Single-residue replacements in a minibinder designed against a cyanophage baseplate protein

The target was the cyanophage baseplate Pam3 plug gp18 domain-containing protein, possibly only one domain of it.

Target sequence: MQVIPLQAIPNQRFNIVLNDQNCTLHLYQRRDYMFLDLSVDNVVIRQGMICLVNINLLNYPVNGFSGYLFFADNSDAGGTPVYDQLGSRYTLFYMTEEEANV

Starting minibinder sequence: DEEFDEEFDEVLEEEIPGDDPENKKAMKSIKKLRKKFKKKIKKAKSEDEKFDENQDFLRELFEALMKRFGKDKSFVSKIMEKLNKVIIKFVQQ

A model of the two together, with the target as the first chain:
């Protein structure tokens, strides 16, 4: 399990290595929801993944990316990620398939 | 499918008290969204279309639950987590 560091801003795009995969994440706010776009080695894997807590943002395994992405709400109050509470209340995690299956 | 509907209904009935008229309205709305989703998944011709329809369904479910239960956001999150497990099982068939 790997914590993905985020800035508390409405729009960010950055590169990160997740289980030896060269990923680009684009996290952005649209009205009341945040969305995540994922690319690996400059190949688009998924766009417009809605950011809800405690679910795999990819839904299910996809070709070209190994692992799971999910948000947690550290406050137990419930809700959905919003840009100004990223990193403090809402944390983005990466898990390998092996970690998710245990 | 009938298994999907049964499992989905089981989550709703477990988590949402059925003797409240406002809860009955919310469950009716959620079941309409599920029916629309099932039709759209059947029509989907690619994995990208299935993903887009699943994202739309998750958003619509969350909005419907927040409309009735928004004062208790952790309750909404719990129901969404349980429903999502049922949805994934259906989409992966």
């Amino acid at each position: 399990m790997q914590v993905i560091p985020l800035q508390a801003i409405p729009n960010q795009r950055f590169n990160i290595v997740l289980n030896d995969q060269n990923c680009t994440l684009h996290l952005y706010q649209r009205r009341d929801y945040m969305f995540l776009d994922l690319s690996v080695d400059n190949v688009v894997i998924r766009q417009g993944m809605i950011c809800l807590v405690n679910i795999n943002l990819l839904n299910y395994p996809v070709n070209g990316f190994s692992g799971y992405l999910f948000f947690a709400d550290n406050s137990d109050a419930g809700g959905t990620p919003v840009y100004d509470q990223l990193g403090s209340r809402y944390t983005l995690f990466y898990m390998t398939e092996e970690e998710a299956n245990v | 499918d009938e298994e999907f509907d049964e499992e989905f209904d089981e989550v709703l009935e477990e988590e949402i008290p059925g003797d409240d008229p406002e809860n009955k309205k919310a469950m009716k709305s959620i079941k309409k969204l599920r029916k629309k989703f099932k039709k759209k998944i059947k029509k989907a011709k690619s994995e990208d279309e299935k993903f887009d329809e699943n994202q739309d369904f998750l958003r619509e479910l969350f909005e419907a639950l927040m409309k009735r239960f928004g004062k208790d956001k952790s309750f909404v999150s719990k129901i969404m987590e349980k429903l999502n497990k049922v949805i994934i099982k259906f989409v992966q068939q």

All structures and binding outcomes described here were computed, and none was measured.

The replacement F51M, made in helix 3 of the starting design, ranked worse. The binder's Phe51 had rested against target Arg46, Met49, Leu58 and Asn59, whereas the methionine variant could not be placed reliably on the target. A flexible chain may have been a poor substitute for a broad, rigid ring. The starting design remained the parent.

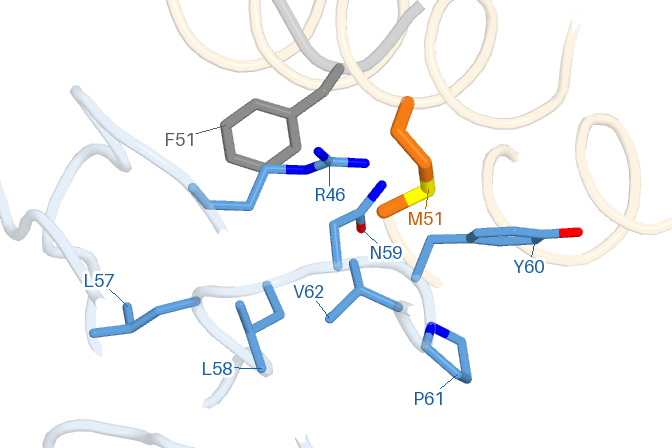
Position 51 in F51M, with the old side chain in gray, the new one in orange and target residues, including Arg46, Leu58 and Asn59, in blue. In every panel, a dashed line is a polar contact in that particular model; the text goes by what most predictions agree on, which may be fewer bonds.

With E81N, in helix 4, computed binding went down. The binder's Glu81 had lain against Asn54 in a target loop, and the variant had no dependable binding mode. Asparagine is shorter and less suited to a helix, and either property could have contributed.

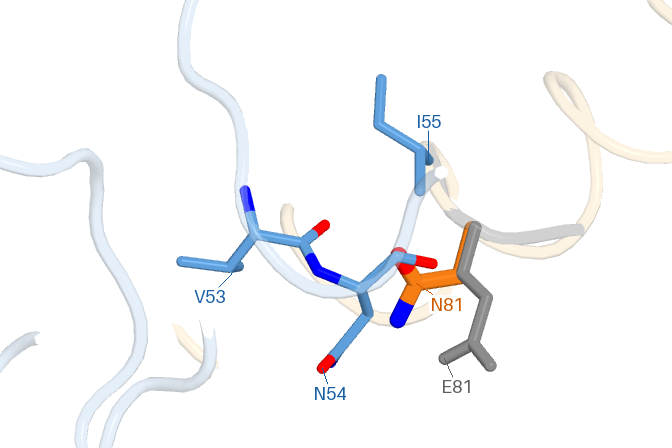
E81N near target Val53, Asn54 and Ile55, with the variant laid onto the parent's pose.

S74T left the ranking about where it was. Ser74, in binder helix 4, had formed a backbone-to-backbone hydrogen bond with target Ala77, while threonine only grazed target Asp76. That bond appeared dispensable, and the parent was kept.

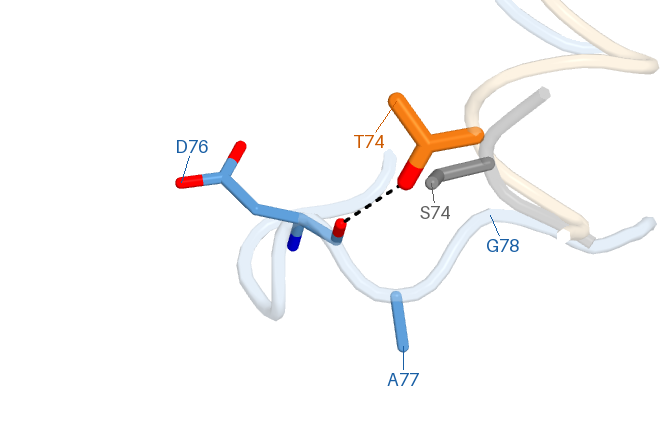
S74T beside target Asp76, Ala77 and Gly78.

The calculation disfavored E81W. Glutamate's contact with target Asn54 again gave way to a complex too uncertain to interpret. As both a shorter residue and a much bulkier one had fared worse, side-chain dimensions may have mattered here.

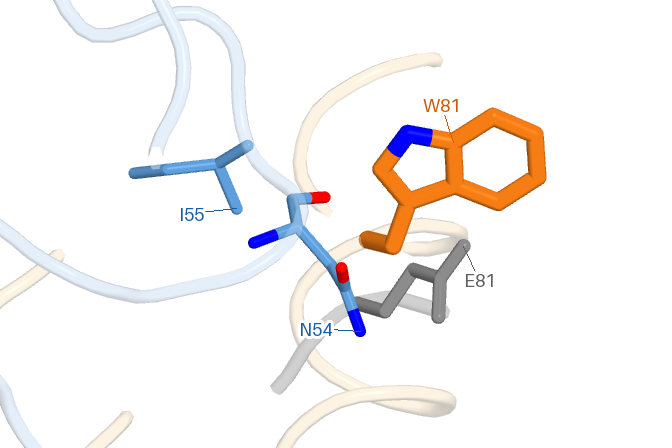
E81W with target Asn54 and Ile55.

Computed binding went up with K73G, which became the parent. Lys73, in binder helix 4, had leaned on target Gly78 and Gly79, whereas glycine made only glancing contact with target Ala77 and Gly78. Removing a long, charged side chain may have eased the approach to this loop, but the contacts alone did not explain the gain.

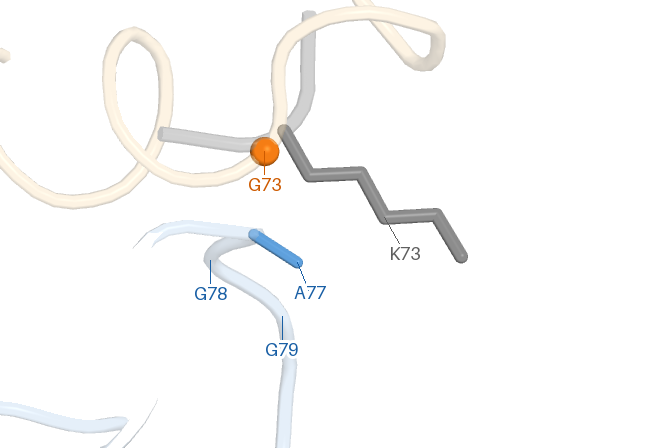
K73G next to target Ala77, Gly78 and Gly79.

S77N, one helical turn along, ranked better and was carried forward with K73G. In the parent, the binder's Ser77 had only brushed target Val53. Asparagine packed against that valine and hydrogen-bonded to the backbone of target Gly79. The larger side chain probably bridged the gap to these loops better than serine had.

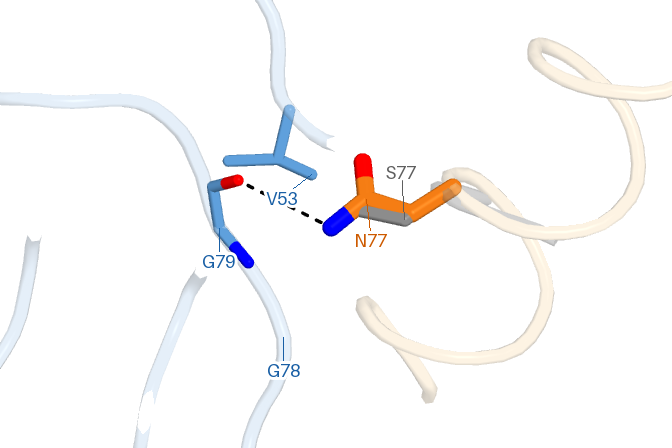
S77N among target Val53, Gly78 and Gly79.

The calculation strongly favored F62H, in helix 3. The binder's Phe62 had packed against target Tyr33, Leu52 and Thr80, and histidine kept this packing while adding hydrogen bonds to Tyr33 and Thr80. A flat ring with polar nitrogens plausibly suited a site that combined nonpolar surface with hydroxyl groups.

Elsewhere, binder Asp48 regained a salt bridge to target Arg46 that the starting design had made, binder Leu58 met target Ile50, and binder Ile88 met target Tyr60. Binder Glu63 lost a hydrogen bond to target Tyr33. The parent now carried F62H+K73G+S77N.

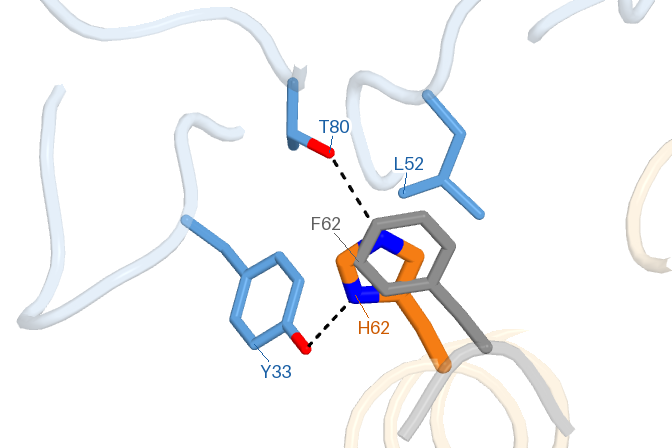
F62H with target Tyr33, Leu52 and Thr80.

R59Q sent computed binding sharply down. Arg59, in binder helix 3, had lain across target Tyr33 and Ile50, while glutamine touched Tyr33 and Phe35 in a shifted pose. Binder Phe51 moved from target Arg46 to Gln47 and Gly48, and binder Gln55 found a hydrogen bond to target Tyr28. The Asp48 salt bridge was lost, as was a hydrogen bond from binder Glu47 to target Tyr60. Arginine's length and flat, charged tip may have held the helix in register.

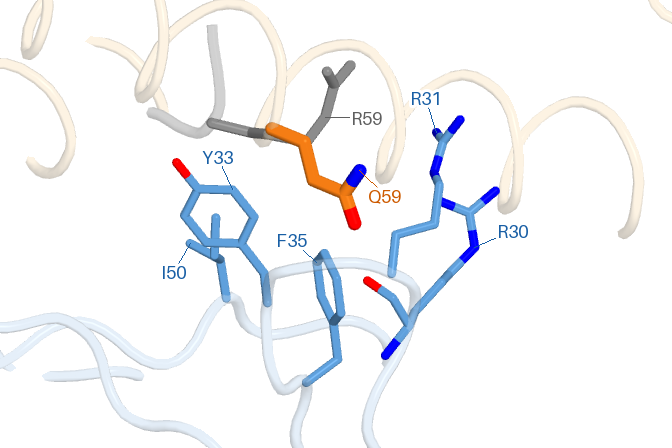
R59Q near target Tyr33, Phe35 and Ile50.

N77V ranked about level with the parent and was not retained. Valine gave up the hydrogen bond to target Gly79 but packed against target Val53, Asn54 and Gly78, while binder His62 lost its packing on target Thr80. Nonpolar contact thus seemed able to stand in for asparagine's hydrogen bond.

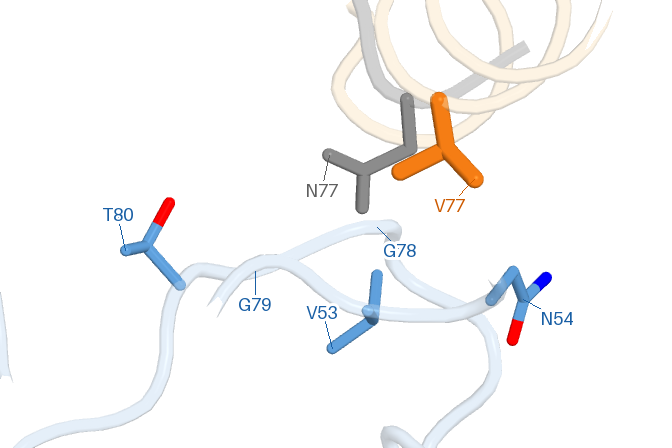
N77V with target Val53, Asn54, Gly78 and Gly79.

R59A ranked far worse. Alanine still touched target Tyr33 but no longer reached Ile50, and the pose shifted. Binder Phe51 again slid from target Arg46 to Gln47 and Gly48, and the polar links made by binder Glu47 and Asp48 broke. A new hydrogen bond involving backbone, between binder Asp52 and target Arg30, did not compensate. The resemblance to R59Q supported a positioning role for arginine.

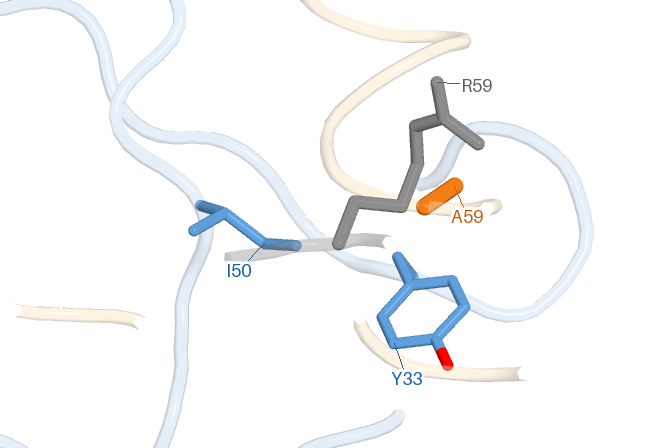
R59A with target Tyr33 and Ile50.

Computed binding was essentially unchanged by E81Q, so glutamate stayed. Packing against target Asn54 was exchanged for a hydrogen bond to that residue's backbone, and binder Phe51 lost touch with target Leu58. Glutamine preserves glutamate's length, which suggested that size mattered more than charge, although asparagine and tryptophan had been tried in an earlier parent.

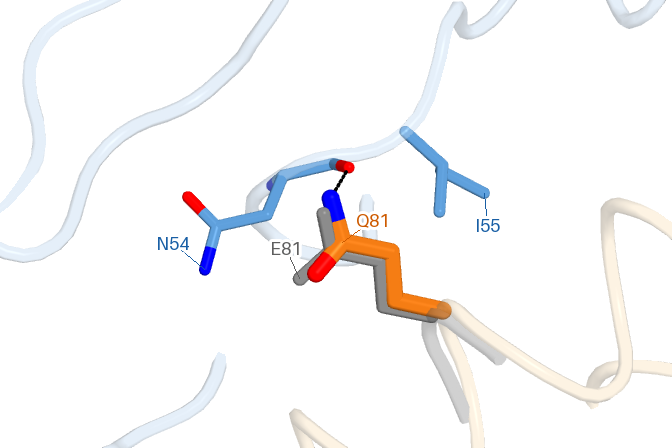
E81Q beside target Asn54 and Ile55.

F51M, repeated in the current parent, was disfavored by the calculation. Methionine lay against target Gln47 and Gly48, away from the patch of Arg46, Met49, Leu58 and Asn59 that phenylalanine had covered. Binder Asn54 and Gln55 both lost their hydrogen bonds to target Asn59. The ring probably helped to seat these polar neighbors as well as providing its own packing.

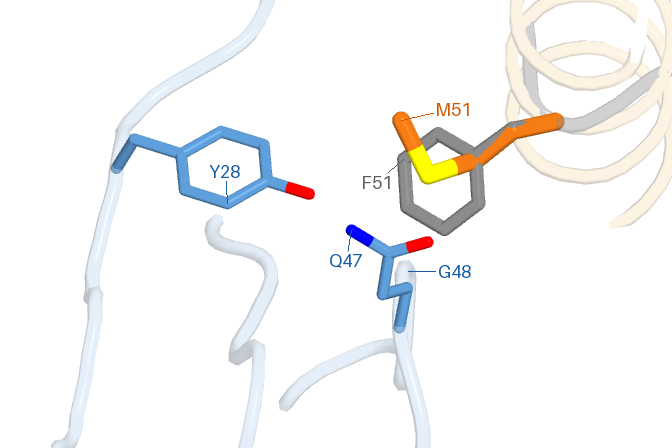
F51M near target Tyr28, Gln47 and Gly48, with the parent binder laid onto the new pose.

Q55M, in helix 3, made little difference to the ranking and was set aside. The binder's Gln55 had hydrogen-bonded to target Asn59 and the backbone of target Ile50, whereas methionine packed against target Met49 and Ile50. Binder Asn84 picked up a hydrogen bond to target Asn59, while the Asp48 salt bridge and the contacts of binder Phe51 with target Leu58 and Asn59 disappeared. The new contacts apparently offset the losses.

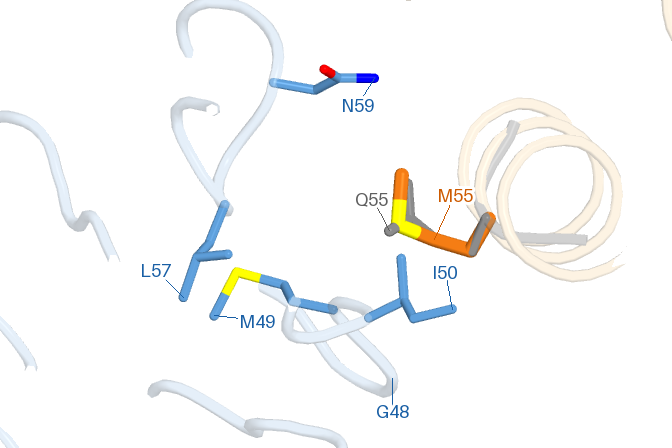
Q55M with target Met49, Ile50 and Asn59.

Computed binding went down with Q55A. Alanine could form neither of glutamine's side-chain hydrogen bonds, and the binder adopted a different pose, with Ala55 against target Arg31 and Phe35. Taken with Q55M, this suggested that the position needed a side chain long enough to reach target Ile50, whether polar or not.

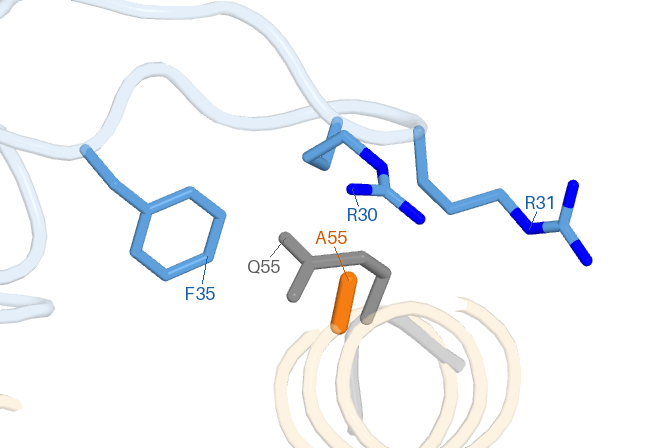
Q55A near target Arg30, Arg31 and Phe35, with the parent binder laid onto the new pose.

The N54Y variant ranked worse than the parent. The binder's Asn54, in helix 3, had hydrogen-bonded to target Asn59, and tyrosine both bonded to and packed against that residue. Binder Phe51, however, traded target Leu58 for Tyr60, binder Gln55 met target Met49, and the polar links of binder Glu47 and Asp48 were lost. The bulky ring may have disturbed its neighbors, although similar losses accompanied some neutral replacements and so did not fully explain the result.

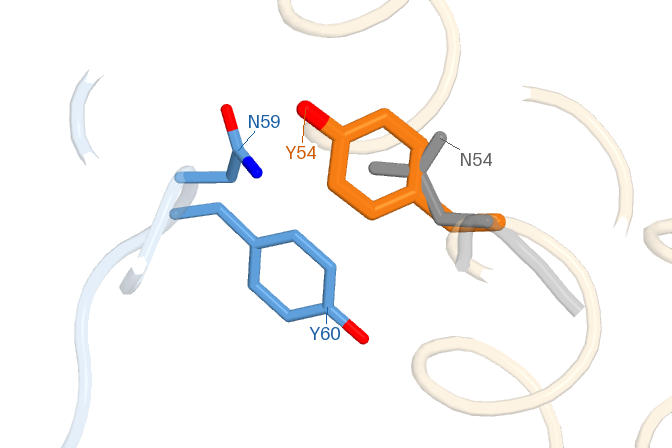
N54Y with target Asn59 and Tyr60.

The calculation was largely indifferent to I88V. Ile88, in binder helix 4, had contacted target Asn59 and Tyr60, and the smaller valine reached only Asn59. The salt bridge between binder Asp48 and target Arg46 also disappeared. Neither loss seemed costly, but with no gain the parent kept isoleucine.

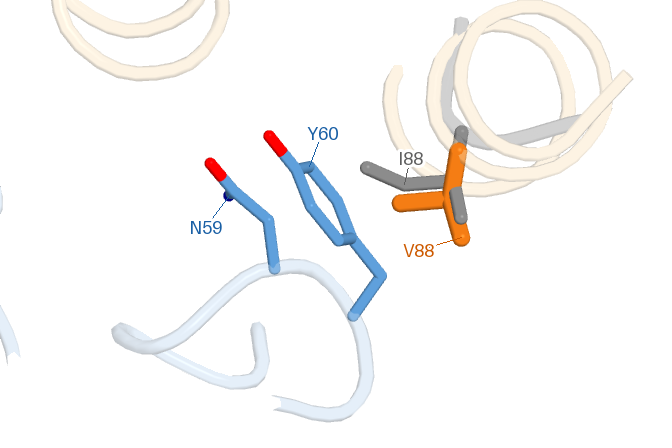
I88V against target Asn59 and Tyr60.

E47V, in helix 3, ranked about the same and was not adopted. The binder's Glu47 had hydrogen-bonded to target Tyr60, while valine made no lasting contact with the target. The Asp48 salt bridge and the contact of binder Phe51 with target Leu58 were lost as well. These interactions probably contributed little, as is common for polar pairs that compete with water.

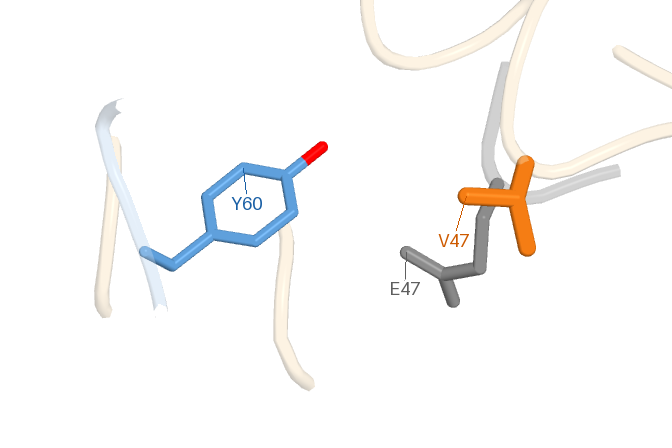
E47V near target Tyr60.

The charge reversal E63K, in helix 3, left computed binding about unchanged. Lysine packed against target Tyr33 just as the binder's glutamate had, suggesting that the contact relied on the aliphatic stem common to both. Glutamate was retained.

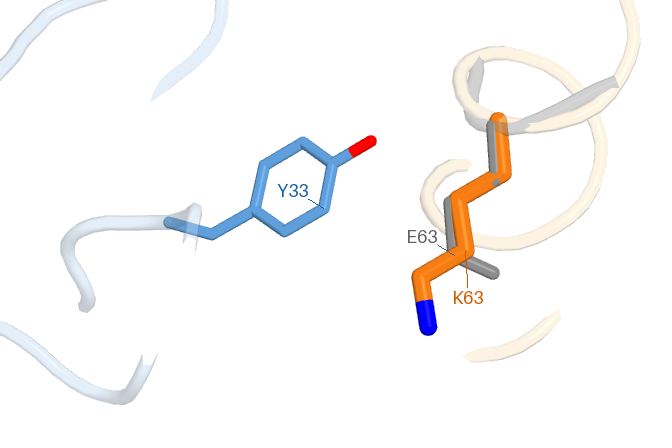
E63K beside target Tyr33.

S74H was neither favored nor disfavored. In this parent, the binder's Ser74 hydrogen-bonded to the backbone of target Asp76. Histidine kept such a bond and added packing against target Asp76, Ala77 and Gly78. The extra contact brought no evident benefit, and serine stayed.

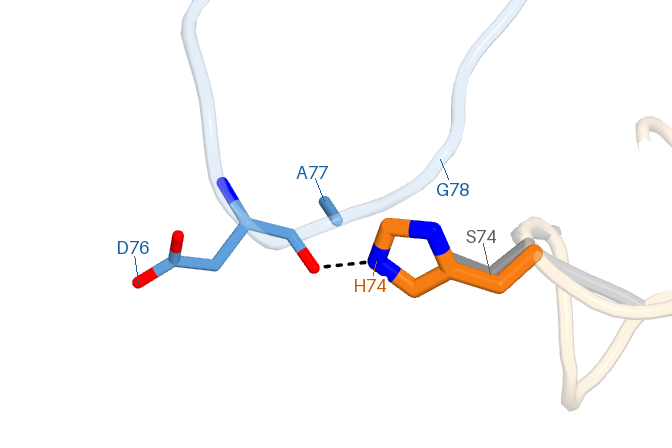
S74H with target Asp76, Ala77 and Gly78.

The best design overall was F62H+K73G+S77N. It ranked far better than the starting design, and its interface was predicted with confidence.

Final minibinder sequence: DEEFDEEFDEVLEEEIPGDDPENKKAMKSIKKLRKKFKKKIKKAKSEDEKFDENQDFLRELHEALMKRFGKDGSFVNKIMEKLNKVIIKFVQQ

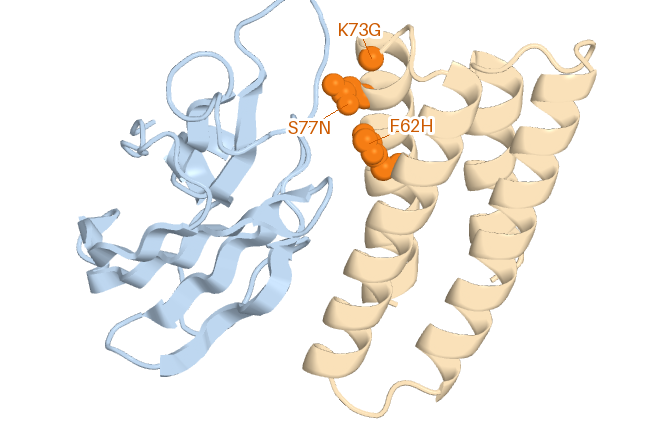
The whole final complex, with the target in pale blue, the binder in pale orange and the side chains that differ from the start as orange spheres.

The predictions favored a binder anchored by helix 3. They preferred a polar ring, histidine, at binder position 62, where it could both pack and hydrogen-bond at target Tyr33 and Thr80. They called for arginine at 59, spanning target Tyr33 and Ile50, and phenylalanine at 51, covering target Arg46, Met49, Leu58 and Asn59. Position 55 was best served by a long side chain, glutamine or methionine, and position 54 by a compact hydrogen-bonding partner for target Asn59.

Along helix 4, which faced the target's loops, the predictions favored glycine over lysine at 73, asparagine or valine against target Val53 at 77, and glutamate or glutamine against target Asn54 at 81. Binder positions 47, 63, 74 and 88 tolerated the replacements tried, and the salt bridge to target Arg46 appeared optional. The changes to avoid, on these calculations, were shortening the binder's Arg59 above all, followed by methionine at 51, tyrosine at 54, alanine at 55, and asparagine or tryptophan at 81.